Student: The target is an exosome protein from the TACK group, possibly a single domain: MQKSTENSKPIGYIDIRVFSHATENQTKVETATKNLFPAELTEELVFQKNALSGHHSNPIIMLTAQLKERKLLPSALQKLGANLSTLDKEQLNEEIKLHLEKGNLYLRFDKQAAFMGQPKLAQNDPIHVKVHFKDKTNDEVAELAKQYGLLP

The starting minibinder is: GKPLTQLAKEELIFVMYLLNNKVPKDSEEGKGLIKLLEAIENNPEMTVKELLELAKKELTPEEYKKFKEEFKEFAMDYMSEEAVAFFKQ

This is the structural model for those sequences.
């Protein structure tokens, strides 16, 4: 029997990062973020808040959280894969190398769509989702992303 | 290319503060990073290419290599795919 079954939990954790601007309701930003993931993962999720500002800029609040229950982490990617549009999966696949670094998969979702319960890839002011894969190369992470339904 | 400030000025400023916090501000590297931050603040039409050229001028080759790698890593966490593309190739 090969040892392949010992790697059935390849995801180590999921990091979430999102800016909350002065004009935004932080609770709505948190809700948008939680909507991307299964309720079982988010029921006990606590966001850390870091108020950061420069000498010449308005305050920026960075909301961060981490999903660590390893047996549930595959369900997070499966939900995203089930709900991403075909167009978004194709766009992610075309640019996949820009989303991979050091065994991490980086996804960026639209806040408004997420608040409505729909994952939609975005460039501006997104919800940042970093999926850390344990002991995986970028090529292996891309293959796993395909298996979870994130790529065509 | 697009002006840097149109790509996500607040996220860029945040990333520059993270980078500046990793070095003593009175060091030569720290002074160089402050000049980069000031250039972003004062030049709304600055492109990513112009920022990188200023960084080459203000930092040693070793510091510049470190700056690019650390900036790329923070851009992965905090900035758009477009910003990341500029640093990955």
């Amino acid at each position: 029997m090969q040892k392949s079954t010992e790697n059935s939990k390849p995801i180590g954790y999921i990091d979430i990062r999102v800016f909350s601007h002065a004009t935004e309701n932080q609770t709505k930003v948190e809700t948008a973020t939680k909507n991307l993931f299964p309720a079982e993962l988010t029921e006990e999720l606590v966001f850390q808040k870091n108020a950061l500002s420069g000498h010449h800029s308005n305050p920026i609040i960075m909301l961060t959280a981490q999903l660590k229950e390893r047996k549930l982490l595959p369900s997070a990617l499966q939900k995203l894969g089930a709900n991403l549009s075909t167009l978004d999966k194709e766009q992610l696949n075309e640019e996949i190398k820009l989303h991979l670094e050091k065994g991490n998969l980086y996804l960026r979702f639209d806040k408004q769509a997420a608040f409505m319960g729909q994952p939609k890839l975005a460039q501006n002011d997104p919800i940042h989702v970093k999926v850390h894969f344990k002991d995986k190369t970028n090529d292996e992470v891309a293959e796993l992303a395909k298996q979870y339904g994130l790529l065509p | 290319g697009k002006p840097l400030t149109q790509l996500a000025k607040e996220e860029l400023i945040f990333v520059m503060y993270l980078l500046n916090n990793k070095v003593p501000k009175d060091s030569e590297e720290g002074k160089g990073l402050i000049k980069l931050l000031e250039a972003i603040e004062n030049n709304p039409e600055m492109t990513v290419k112009e920022l990188l050229e200023l960084a080459k001028k203000e930092l040693t080759p070793e510091e510049y290599k470190k700056f690019k790698e650390e900036f790329k890593e923070f851009a992965m966490d905090y900035m758009s795919e477009e910003a990341v593309a500029f640093f990955k190739q």

Tutor: Every structure and outcome here is a model's prediction, not a laboratory measurement.

Student: Binder L7 only grazes target N124. What happens to affinity when L7S is introduced?

Tutor: Predicted affinity falls sharply, and the candidate has no reliable binding pose. So faint a contact hardly explains that; perhaps leucine supports the first helix better than small, polar serine.

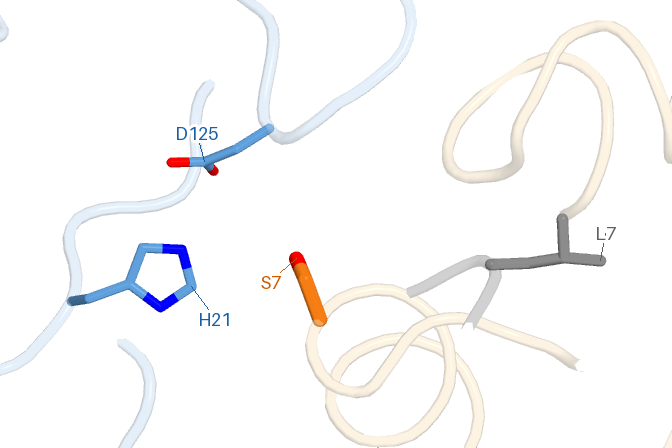
L7S on the parent's pose near target H21 and D125, with the old side chain gray, the new one orange and target residues blue. Throughout, dashed lines are the polar contacts of just the one model drawn; the text goes by what most predictions agree on, which may be fewer bonds.

Student: Binder M16, also in the first helix, makes no consistent target contact. Can you tell me whether M16L damages the interface?

Tutor: No, it is predicted to benefit binding, and this becomes the parent sequence. L16 rests against target L52 and S53, and the pose shifts. Binder I13, Y17 and N20 gain contacts with target F19, M62 and L52, respectively, while binder E10 and E11 lose packing. E11 also leaves target D125, so both new packing and reduced charge repulsion may help.

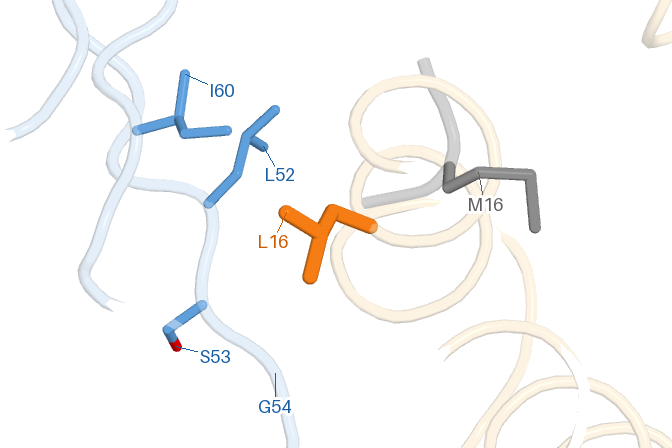
M16L on the new pose, with target L52, S53, G54 and I60.

Student: Binder E81, in the fifth helix, packs and hydrogen-bonds with target H99 and Q123. Might E81K be expected to bind more poorly?

Tutor: Yes, much poorer binding is expected, with no convincing pose. Lysine cannot accept hydrogen bonds as glutamate does, and its positive charge may be unwelcome near target R108.

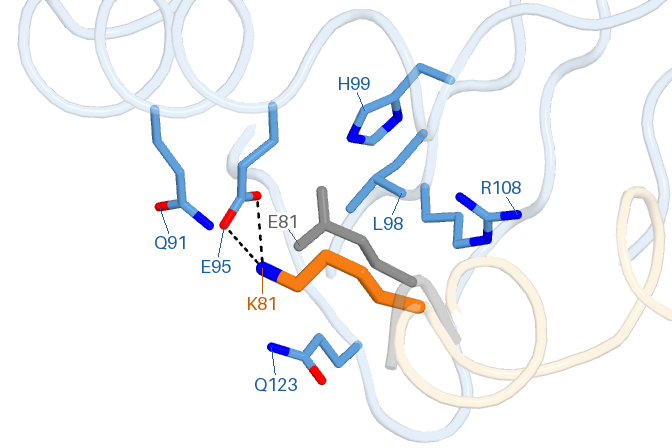
E81K with target E95, L98, H99, R108 and Q123.

Student: Binder Y78, in the fourth helix, lies against target R17, F19 and M62, hydrogen-bonding to R17 and, through its backbone, H128. What does Y78L do to affinity?

Tutor: Predicted affinity drops steeply, and the model cannot place the binder with confidence. Leucine is hydrophobic, but probably cannot replace the broad ring and its hydroxyl.

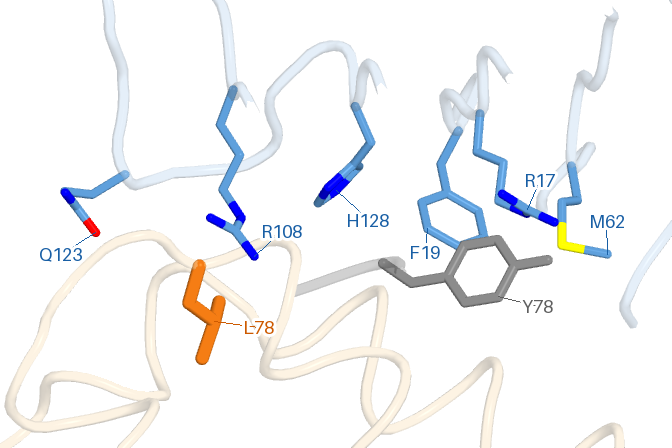
Y78L on the parent's pose, with target R17, F19, M62 and H128.

Student: Binder M79, in a loop, makes a backbone hydrogen bond to target R108. Does M79E damage the interface?

Tutor: Yes, modelled binding suffers badly, with no dependable pose. Glutamate could make the same backbone bond, so that contact is no explanation. The cost may come from putting a charge in hydrophobic surroundings.

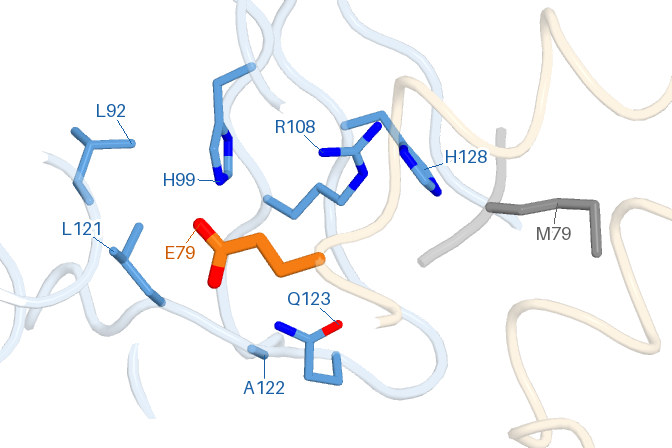
M79E on the parent's pose, with target L92, R108, L121 and Q123.

Student: Binder E41, in the second helix, hydrogen-bonds to target S57. Might E41R bind more poorly?

Tutor: Yes, far poorer binding is expected, and no clear pose emerges. Reversing the charge may break that bond or disturb the binder's own charge balance.

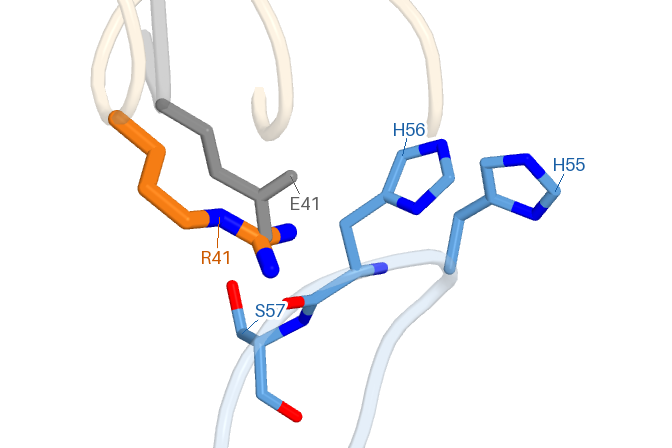
E41R on the parent's pose, with target H55, H56 and S57.

Student: Back to binder E81, bonded to target H99 and Q123. What happens to affinity with E81H?

Tutor: Computed affinity falls a long way, leaving the pose uncertain. Histidine's rigid, polar ring may neither reproduce glutamate's bonds nor fit this surface.

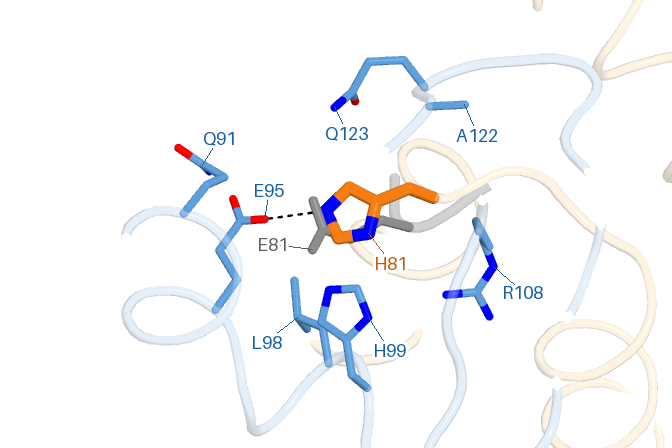
E81H with target E95, L98, H99 and Q123.

Student: Binder Y78 covers target R17, F19 and M62. Could you tell me whether Y78I harms the interface?

Tutor: Yes, predicted binding suffers greatly, without a trustworthy pose. Like leucine, isoleucine lacks a flat aromatic face, suggesting that hydrophobicity alone is insufficient here.

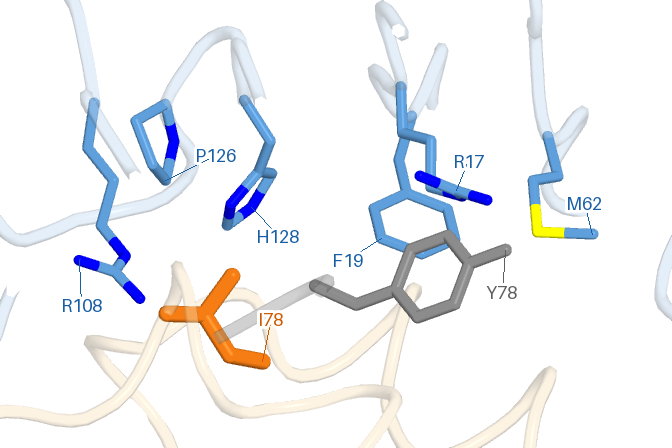
Y78I on the parent's pose, with target R17, F19, M62 and H128.

Student: E81L replaces the binder glutamate that hydrogen-bonds to target H99 and Q123. Should this candidate bind more poorly?

Tutor: No, it is expected to bind better, and the mutation joins M16L in the parent sequence. L81 nestles against target E95, L98 and H99, although binder L16 loses its contacts with target L52 and S53. Leucine probably offers nonpolar packing that lysine and histidine cannot match, while removing a negative charge near target E95.

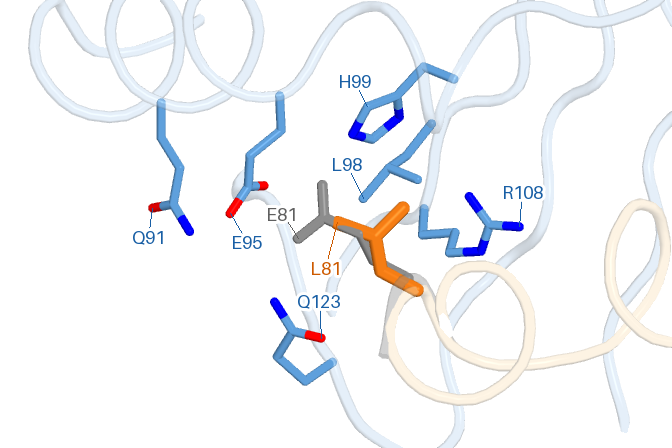
E81L with target E95, L98, H99 and Q123.

Student: In this parent sequence, binder L7 has no lasting target contact. What happens to affinity with L7S now?

Tutor: Predicted affinity again falls sharply. S7 hydrogen-bonds to the backbone of target D125, but the pose shifts: binder E11 and F14 gain packing, while I13 loses target F19 and I60, and binder Y17 loses target M62. Leucine may help position the first helix, a role that one new hydrogen bond does not replace.

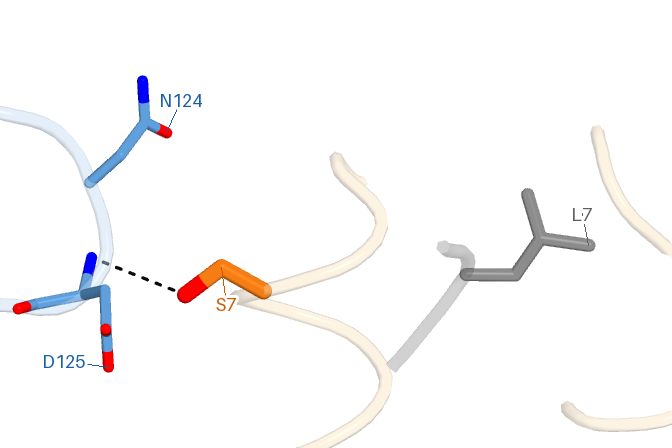
L7S on the new pose, with target N124 and D125.

Student: Binder Y78 still sits against target R17, F19 and M62, hydrogen-bonded to R17. Does Y78T damage the interface?

Tutor: Yes, binding is predicted to suffer severely, with no settled pose. Threonine has a hydroxyl but little reach. All three replacements point to a need for tyrosine's large ring.

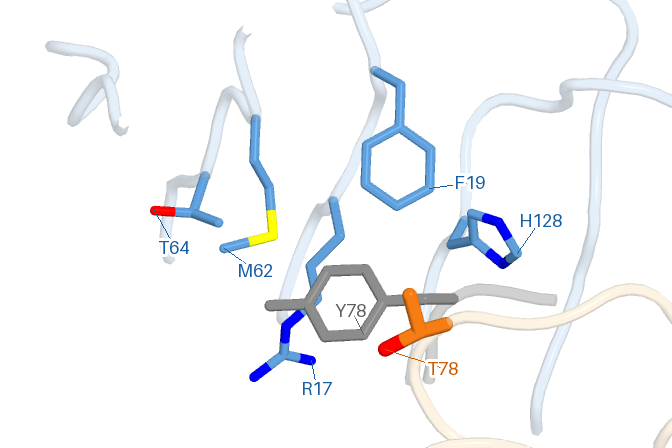
Y78T with target R17, F19, M62, T64 and H128.

Student: Binder A75, in the fourth helix, just brushes target R108. Might A75I bind more poorly?

Tutor: Yes, much poorer binding is expected, and the binder's placement is unresolved. Isoleucine is bulkier and less suited to helices, so it may distort the segment carrying binder M76, D77 and Y78.

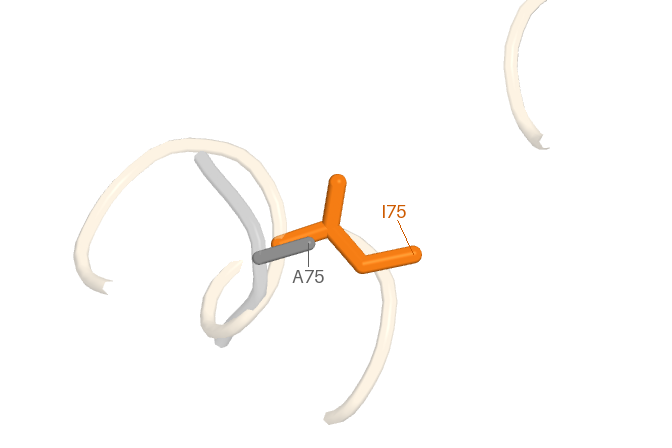
A75I, with no target residue near enough to draw.

Student: And what happens to affinity when A75F replaces that same alanine, with its glancing contact to target R108?

Tutor: Modelled affinity drops heavily, again without a credible pose. That slight contact explains little, but both larger residues may cause crowding within the binder.

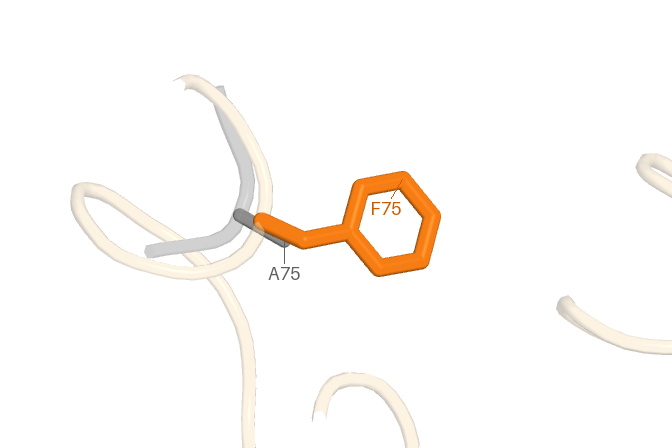
A75F, with no target residue within drawing range.

Student: Binder L12, in the first helix, has no regular target contact. Can you tell me whether L12K hurts the interface?

Tutor: No, predicted binding benefits, so the parent sequence now carries L12K, M16L and E81L. K12 makes no regular contact either, while binder L81 trades packing against target E95 for Q123. The contacts do not clearly explain the gain; lysine may simply suit an exposed position.

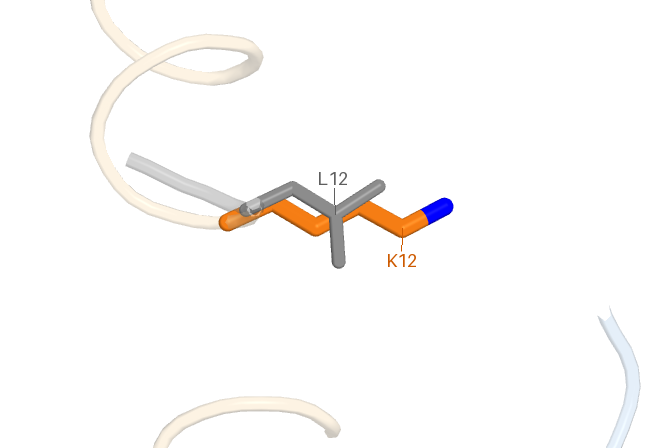
L12K, with no target residue close enough to show.

Student: Binder K88, in the fifth helix, leans on target L98, hydrogen-bonds to the backbone of L100 and forms a salt bridge with E101. Might K88M bind more poorly?

Tutor: Yes, poorer binding is expected. M88 touches target L98 and E101 but loses both polar interactions. Binder K72 gains a salt bridge to target E101, apparently without making up the difference.

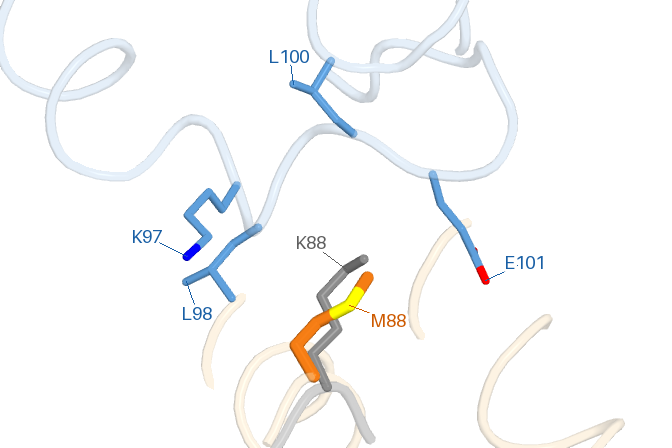
K88M with target K97, L98, L100 and E101.

Student: Given those contacts of binder K88 with target L98, L100 and E101, what happens to affinity with K88R?

Tutor: Predicted affinity holds about steady, and the parent sequence keeps lysine. Arginine preserves those interactions and adds a hydrogen bond to the backbone of target K97. A long, positive hydrogen-bond donor seems to be what matters.

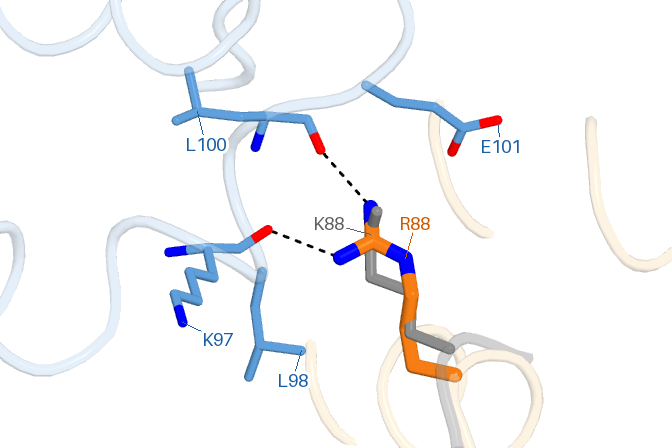
K88R with target K97, L98, L100 and E101.

Student: Which candidate is best overall?

Tutor: The one with L12K, M16L and E81L, predicted to bind far better than the starting design, with a confidently modelled interface: GKPLTQLAKEEKIFVLYLLNNKVPKDSEEGKGLIKLLEAIENNPEMTVKELLELAKKELTPEEYKKFKEEFKEFAMDYMSLEAVAFFKQ

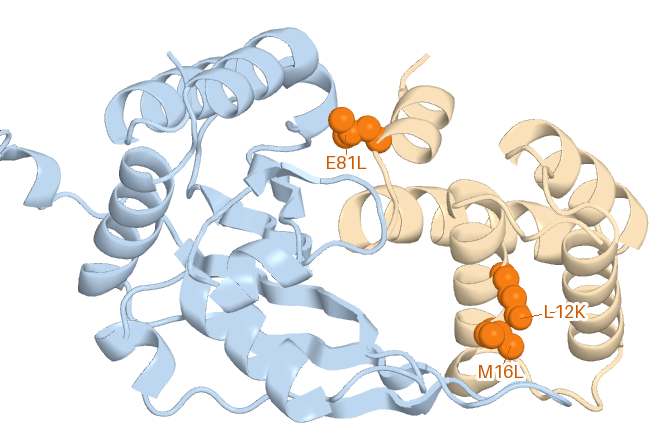
The final complex, with the target pale blue, the binder pale orange and the side chains from L12K, M16L and E81L as orange spheres.

Student: So what does this target want from a binder?

Tutor: The predictions favor tyrosine at binder position 78, against target R17, F19 and M62. Around it, binder D77 forms a salt bridge with target R17, and the backbone of binder residues 76 to 79 hydrogen-bonds to target R108 and H128. Binder I13, Y17 and F74 add packing across target F19, I60 and M62, though no mutation tests them.

They also favor leucine at binder position 81, beside target L98 and H99, and lysine or arginine at 88, facing target E101. In the binder's first helix, L7, K12 and L16 are preferred despite having no persistent target contact in the final model.

The changes to avoid, as modelled, are smaller nonaromatic residues at 78, lysine or histidine at 81, bulk at 75, glutamate at 79, arginine at 41, serine at 7 and uncharged methionine at 88.